# A minibinder against the endoribonuclease YbeY

A leucine on a surface helix of YbeY marks this binding site, with side chains from two helices of the starting binder gathered around it. The target is endoribonuclease YbeY from Pseudomonadota, and the binder has 65 residues. All structures and binding effects here are inferred by computation, not observed in experiments.

Target sequence: MTIVKTVLADQADLPLLQALVASGQELELGIQVVADAEMATLNRAYRGKEGATNVLSFAMNDDEPQPTPMLGDIVIALGVVRREATEFGLPLLDRMAHMMVHGVLHLLGWDHERNEVEADAQEAVEAAILERLGFRMAEG

Starting binder: PLEDLDDLEFFVAQAAEASGEADEELAAQALERYDRPTRDRFLDFLEEEYGDEVSPAFLARWRAR

Backbone model:
Amino acid sequence: MTIVKTVLADQADLPLLQALVASGQELELGIQVVADAEMATLNRAYRGKEGATNVLSFAMNDDEPQPTPMLGDIVIALGVVRREATEFGLPLLDRMAHMMVHGVLHLLGWDHERNEVEADAQEAVEAAILERLGFRMAEG
Amino acid sequence: PLEDLDDLEFFVAQAAEASGEADEELAAQALERYDRPTRDRFLDFLEEEYGDEVSPAFLARWRAR
């Protein structure tokens, strides 16, 4: 997928990716788009929260003592993302692309919830990648 | 624009699976981004894989552009 390849290329200097490239292993990840009801089940099961969220990601390298080429899984809620796209005046496609970029960065170790500086840095990276791919994102 | 169709085909297929029907709005947004030869390949994909779900009028409209 071009979106995934673009994120991986943008992040090629990460020690995780340098180690996996040096090992010669093929990188893998899972991506799934689900209905809001299924997302709500996952959000409760894995985050202890009620309702659907726009994207969940399950990073395999956060808890791994050695880098693994299976980066993890990304799950995107179609209904939430559609409503957000409408709210922000964006095409659904663009909002879905943003959620995929966001999810891949999370699988690579980005954590926008840690602090505002890291959140701002992640948003800037997302904006640059989306601009390169020709997608709009919400301001703010 | 995207260099190949696998991202857009993936999004359309996944959205159709999640909703139980082809998403013509998502497909139209994808079609707006491509030149004519790329759009024709994407329309062939939609017709082959989702021809029973995507309206003939939708396909005809985009093929005529």

The leucine is the target's Leu93, which forms a hydrophobic patch with Leu92, Met96 and Met100. Binder helix 1 runs from the target's N-terminus across this patch to Val33 and Leu78, while helix 2 lies over Pro91 to Asp94. Each design is compared with its parent, the best design so far.

## 1. F11M + E53R

F11M + E53R yields a binder predicted to grip the target about as firmly as the parent. In helix 1, Phe11 touches the target's Ile3, Leu93, Met96, Ala97 and Met100. The slimmer methionine gives up Ile3 and Ala97 but keeps the rest, so an aromatic ring appears dispensable. Binder position 53, in helix 3, has no steady target contact. The parent stays.

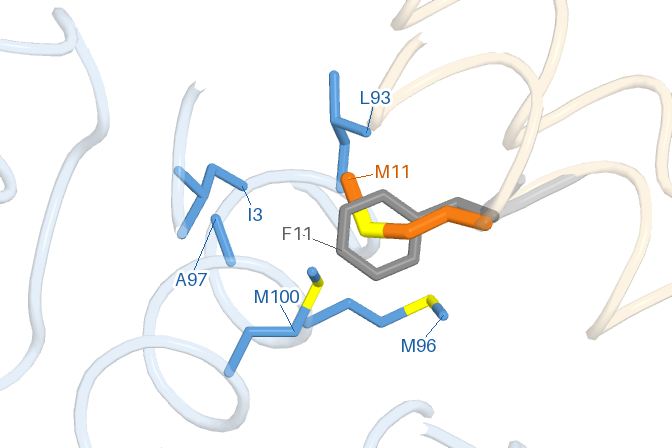
F11M beside the target's Ile3, Leu93, Met96, Ala97 and Met100, with the old side chain gray, the new one orange and target residues blue. Only one of the repeated predictions is pictured each time, with dashes for its possible hydrogen bonds; only those that persist from model to model count as bonds in the text.

## 2. D7I + F11V

Here is what D7I + F11V does: it sharply lowers predicted affinity, leaving no reliable pose. The binder's Asp7 hydrogen-bonds to the backbone of the target's Thr2 and Ile3, which an isoleucine side chain cannot do. Valine may also be too short for the patch under position 11. Neither mutation is kept.

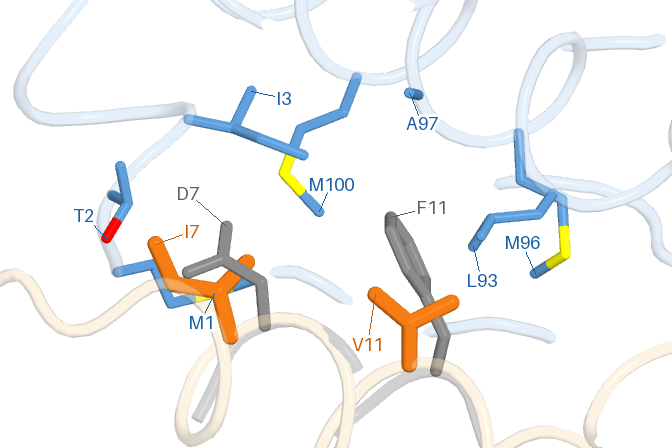
D7I + F11V laid onto the parent's pose, near the target's Met1 to Ile3, Leu93, Met96 and Met100.

## 3. Q14A

Q14A is expected to make little difference to binding. The binder's Gln14 hydrogen-bonds to the backbone of the target's Val33. Alanine loses that bond but still rests against Val33, suggesting that the bond adds little. The parent is unchanged.

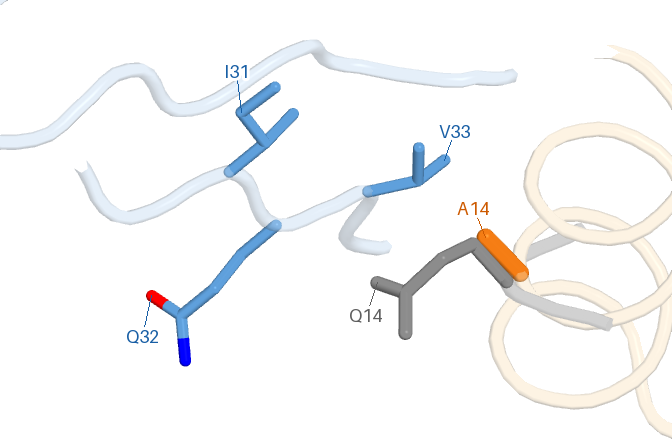
Q14A beside the target's Ile31, Gln32 and Val33.

## 4. L26V + R33N

Following L26V + R33N, the modelled complex is far less stable, with no dependable placement for the binder. In helix 2, Leu26 covers the target's Leu92, Leu93 and Met96, while Arg33 touches Leu93 and Phe135 and forms a salt bridge with Asp94. Both replacements are shorter, and asparagine has no charge, so either could be responsible. Both are dropped.

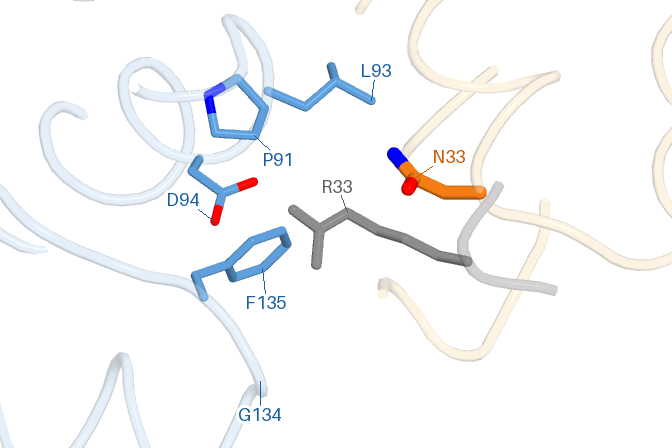
R33N near the target's Pro91, Leu93, Asp94, Gly134 and Phe135.

## 5. F11M + A13S + Q14A

F11M + A13S + Q14A gives a binder predicted to hold the target more firmly. The binder's Met11 lies on the target's Leu93, Met96 and Met100, Ala14 meets Val33, and Ser13 makes no steady contact. The binder's Gln29 gains packing against Leu93, while its Arg33 loses the Asp94 salt bridge. F11M and Q14A each appeared in a neutral design, and A13S is never tested alone, so the source of the gain is unclear. This becomes the parent.

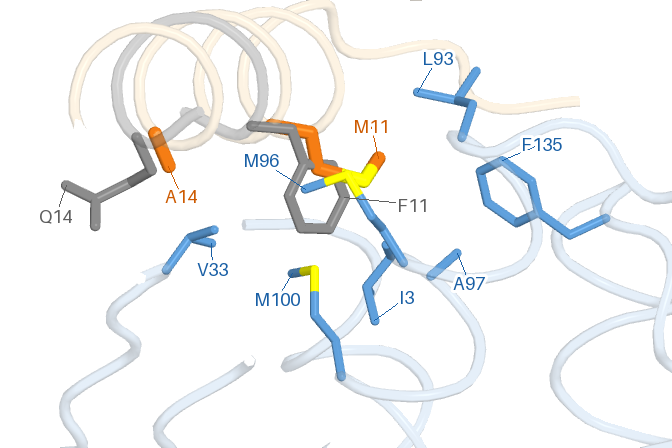
F11M and Q14A with target residues including Val33, Leu93, Met96 and Met100.

## 6. A15L + A30Y

A15L + A30Y greatly reduces predicted affinity, and the binder's position becomes uncertain. Ala15 in helix 1 sits against the target's Leu78, and Ala30 in helix 2 just grazes Leu93. Larger side chains may disturb this close approach, though the pair does not show which mutation matters. The parent stands.

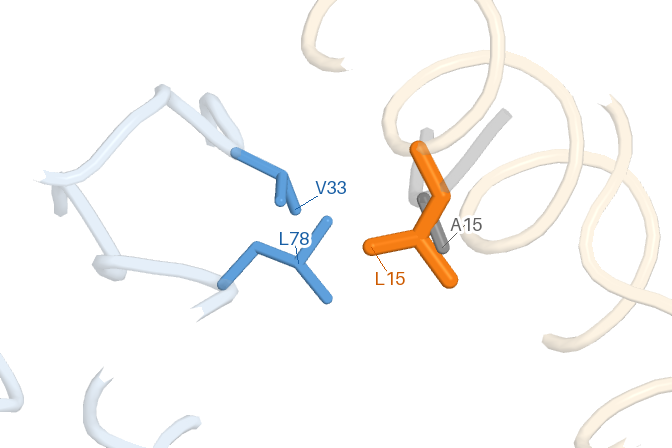
A15L next to the target's Val33 and Leu78.

## 7. D7F + S19N

D7F + S19N is predicted to impair binding severely, and no trustworthy pose emerges. Like isoleucine, phenylalanine cannot replace the hydrogen bonds from the binder's Asp7 to the target's N-terminal backbone. The binder's Ser19 only brushes the target's Leu78, which makes position 7 the likelier cause. Neither mutation carries forward.

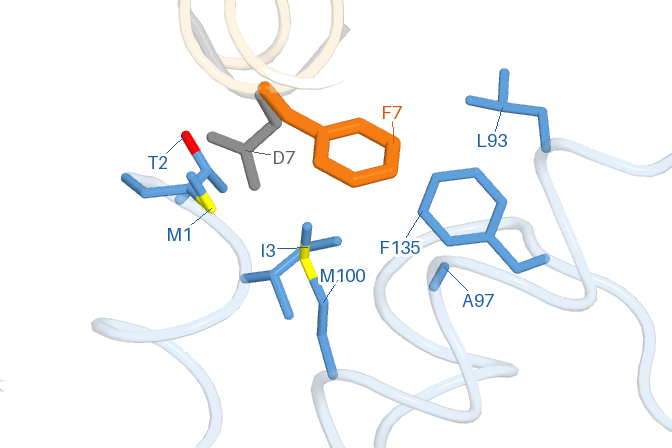
D7F among target residues including Met1, Thr2, Ile3 and Phe135.

## 8. Y50F

Following Y50F, the computed complex is more stable. Position 50, in binder helix 3, has no steady target contact with either ring, and the binder's Arg33 even loses its packing on the target's Leu93. The contacts do not explain the gain, although removing the hydroxyl might suit the binder's own core. Y50F joins the parent.

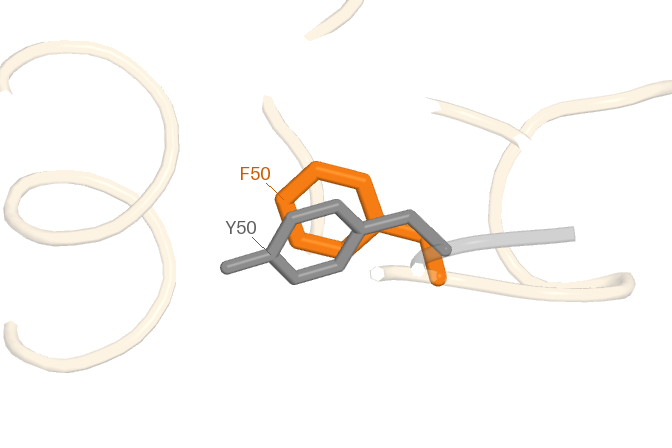
Y50F, with no target residue close enough to be drawn.

## 9. L8D + A14G

L8D + A14G yields a binder with a much weaker predicted grip and no settled pose. Aspartate puts a charge where the binder's Leu8 touches the target's hydrophobic Leu93. Glycine removes the methyl group facing the target's Val33 and may loosen helix 1. Both mutations are discarded.

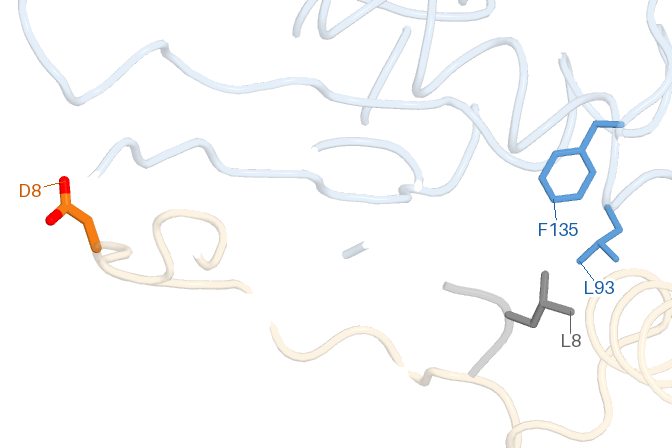
L8D laid onto the parent's pose, near the target's Leu93 and Phe135.

## 10. E9T

E9T lowers predicted affinity by a large margin, leaving the binding mode unresolved. The binder's Glu9 has no steady target contact, so the interface offers no explanation. Threonine is branched close to the backbone and favors helices less than glutamate does, which may unsettle helix 1. Glu9 stays.

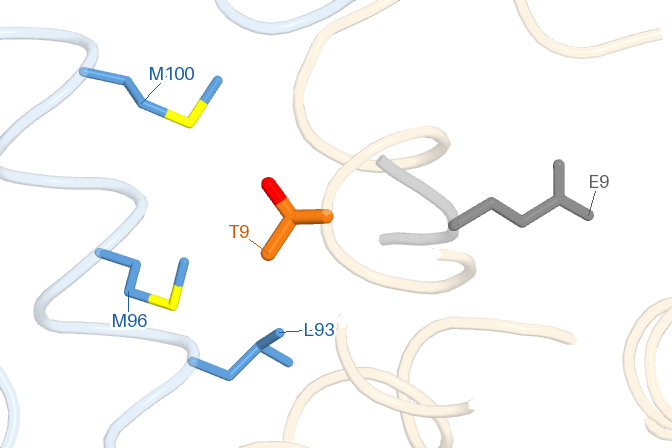
E9T laid onto the parent's pose, with the target's Leu93, Met96 and Met100.

## 11. L8A + A27M

L8A + A27M is expected to improve binding. The binder's Ala8 gives up the contact with the target's Leu93, and Met27 in helix 2 makes no steady target contact. Meanwhile, the binder's Ala30 settles against Leu93 and its Asp6 gains a hydrogen bond to the backbone of the target's Met1. The helices may seat better, though neither mutation can be credited alone. This is the new parent.

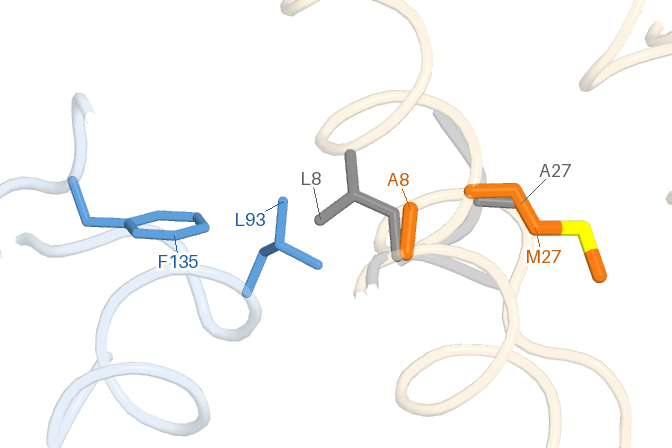
L8A + A27M with the target's Leu93 and Phe135.

## 12. E3L + Y34F

Following E3L + Y34F, the complex is predicted to be more stable. In the binder's N-terminal loop, Glu3 makes a backbone hydrogen bond to the target's Thr2, whereas Leu3 packs against the target's Phe135, a natural partner for a hydrophobic side chain. The binder's Pro1 now meets Leu133 and Gly134, and its Asp4 hydrogen-bonds to Thr2, while its Asp6 and Arg33 lose contacts.

Binder position 34 has no steady target contact before or after. The rearranged loop plausibly explains the gain, but E3L is not isolated. Both mutations carry forward.

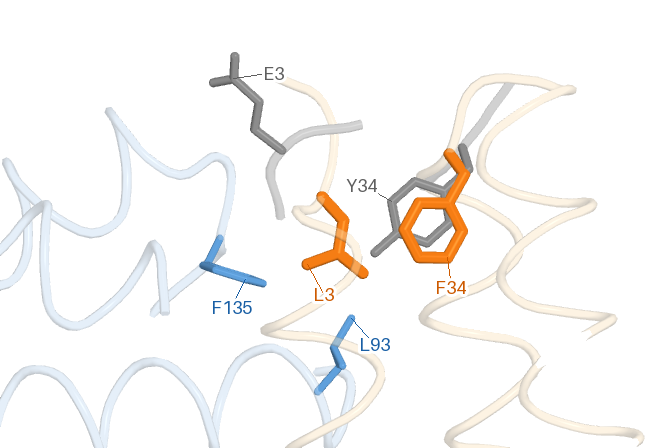
E3L + Y34F near the target's Leu93 and Phe135, with the old binder laid onto the new pose.

## 13. P1I + D4S + A14G

P1I + D4S + A14G produces a binder predicted to hold on far less firmly, with no credible docked position. The mutations alter the residues that meet the target's Leu133 and Gly134, Thr2, and Val33, respectively. A14G also appears in design 9, which casts suspicion on glycine in helix 1 without proving it the cause. The parent is retained.

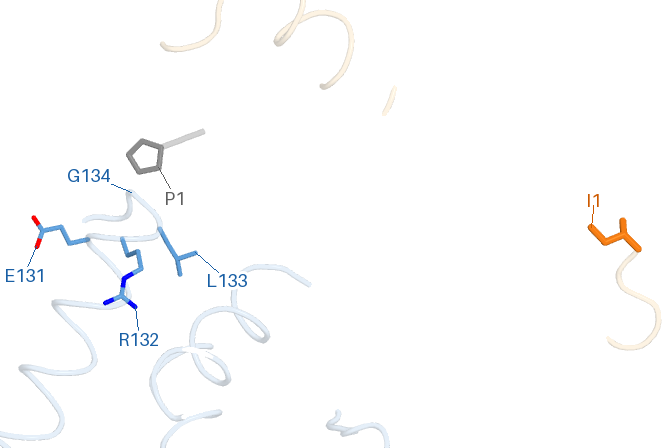
P1I laid onto the parent's pose, beside the target's Glu131 to Gly134.

## 14. L3I + D4T + D7Q

L3I + D4T + D7Q lowers predicted affinity. Much of the chemistry survives: the new isoleucine touches the target's Phe135, threonine hydrogen-bonds to Thr2, and glutamine keeps the bonds to the backbone of Thr2 and Ile3. However, binder positions 4 and 7 no longer pack against Thr2, and the binder's Pro1 leaves Leu133 and Gly134. The loop seems to fit less snugly, and the parent stays.

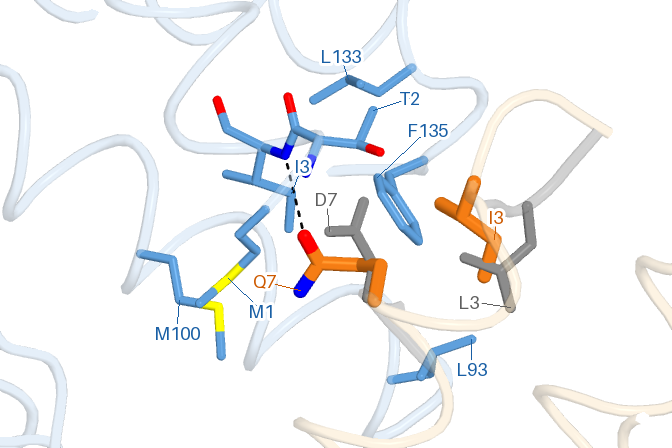
D7Q and L3I with target residues including Met1, Thr2, Ile3 and Phe135.

## 15. P1A + Q29F

P1A + Q29F is predicted to impair binding. The binder's Phe29 still touches the target's Pro91 and Leu93, but cannot make glutamine's hydrogen bonds to the backbone of Leu92 and Leu93. Alanine at binder position 1 only skims the target's Arg132 to Gly134. Either loss could matter, and neither mutation is kept.

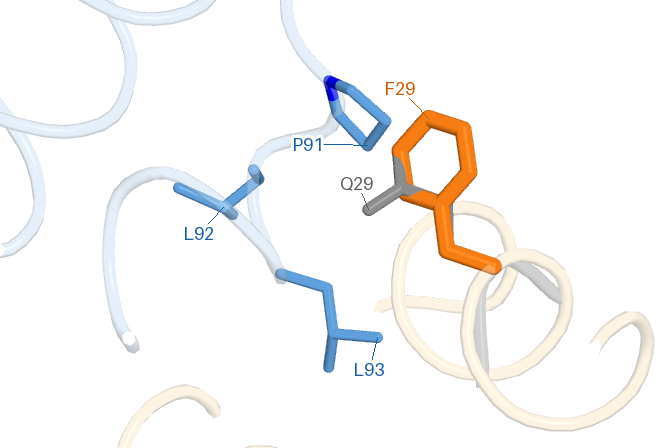
Q29F beside the target's Pro91, Leu92 and Leu93.

## 16. Q29N + A30G

Following Q29N + A30G, the modelled complex is much less stable. The binder's Asn29 keeps an amide but is a carbon shorter than glutamine, and it loses both the backbone hydrogen bonds and the contact with the target's Pro91. Gly30 scarcely reaches the target's Leu93 and may weaken helix 2. Reach appears to matter as well as polarity, though the two effects cannot be separated. Both mutations are dropped.

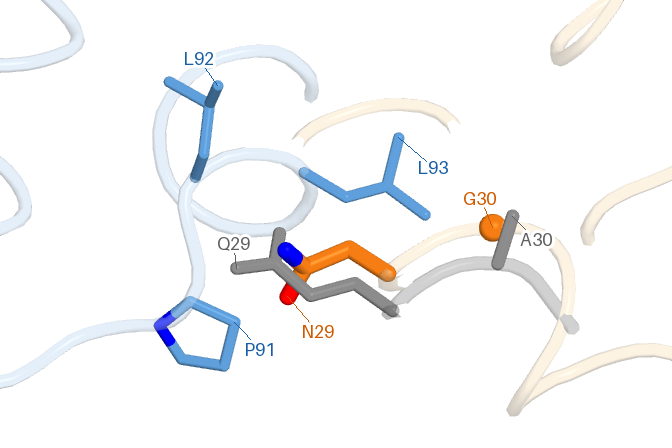
Q29N + A30G next to the target's Pro91, Leu92 and Leu93.

## 17. M11F + F50Y

M11F + F50Y, which restores two starting residues, yields a binder expected to grip less firmly. The binder's Phe11 regains the target's Ile3 and Ala97, but its Leu26 loses Met96 and its Pro1 loses Leu133 and Gly134. Tyr50 makes no steady target contact. Since Y50F helps on its own, reversing it may account for the decline without any fault in Phe11. The parent stands.

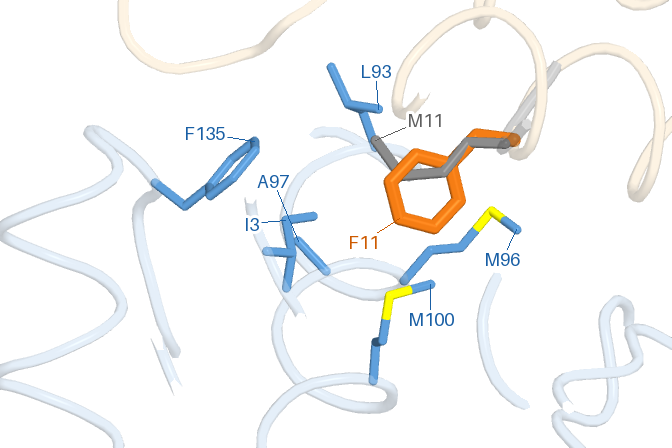
M11F among the target's Ile3, Leu93, Met96, Ala97, Met100 and Phe135.

## 18. L3F + A15W

L3F + A15W reduces predicted affinity. The binder's Trp15 extends beyond the target's Leu78 to Val33, Val81, Arg82, Leu92 and Met96, and its Phe3 adds Leu93 to the Phe135 contact. Position 15 can evidently hold a large side chain, but the binder's Pro1 loses its contacts and its Asp4 stops packing on the target's Thr2. The added bulk may shift the loop out of place. Neither mutation is adopted.

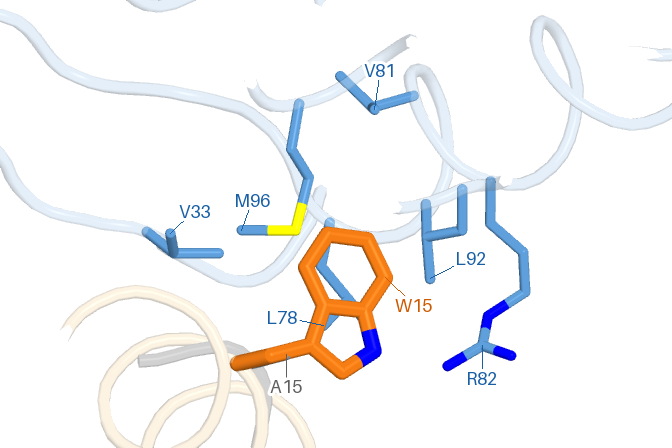
A15W with the target's Val33, Leu78, Val81, Arg82, Leu92 and Met96.

## 19. A30L + R33A

A30L + R33A is expected to weaken binding. The binder's Leu30 touches the target's Leu93, as alanine does. In the parent, Arg33 packs against Leu93 and again pairs with Asp94, and Ala33 does neither. That loss is a plausible cause, although the binder's N-terminal loop also shifts. The parent is kept.

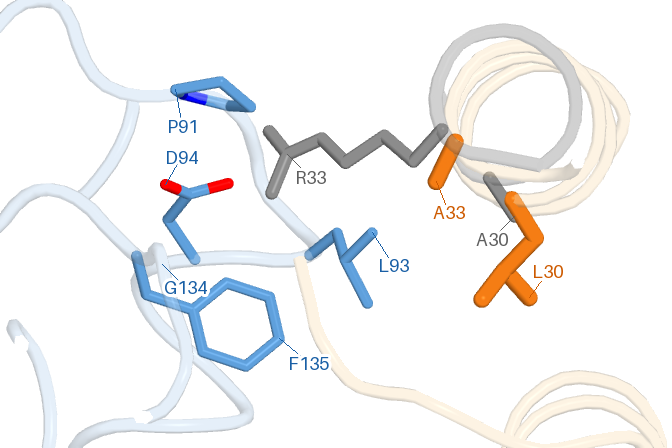
R33A and A30L near the target's Pro91, Leu93, Asp94, Gly134 and Phe135.

## The final design

Design 12 is the best overall, with a confidently modelled interface and far better predicted binding than the starting binder. It carries E3L + L8A + F11M + A13S + Q14A + A27M + Y34F + Y50F.

Final binder: PLLDLDDAEFMVSAAAEASGEADEELMAQALERFDRPTRDRFLDFLEEEFGDEVSPAFLARWRAR

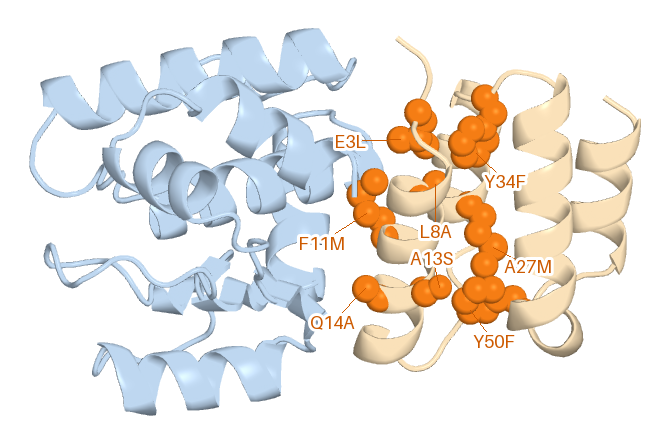
The whole final complex, with the target pale blue, the binder pale orange and side chains that differ from the start as orange spheres.

## What YbeY wants from a binder

The predictions favor hydrophobic cover for the target's Leu93, Met96 and Met100, supplied by the binder's Phe10, Leu26 and a methionine or phenylalanine at position 11. Alanines at binder positions 14, 15, 18 and 30 suffice against the target's Val33, Leu78 and Leu93.

Around this core, they favor polar side chains that reach the target's backbone: Asp7 for Thr2 and Ile3, and Gln29 for Leu92 and Leu93. The binder's Asp23 and Arg33 complement the target's Arg82 and Asp94. In the binder's N-terminal loop, the preferred arrangement puts Pro1 on Leu133 and Gly134, Leu3 on Phe135 and Asp4 on Thr2.

The modelled results argue against hydrophobic residues at binder positions 7 and 29, shorter ones at 26, 29 and 33, aspartate at 8, glycine in the contacting helices, and extra bulk at 15 or 30, although all these cautions come from combined mutations. The single mutations show that residues without steady target contact also count, with predictions favoring glutamate over threonine at position 9 and phenylalanine over tyrosine at position 50.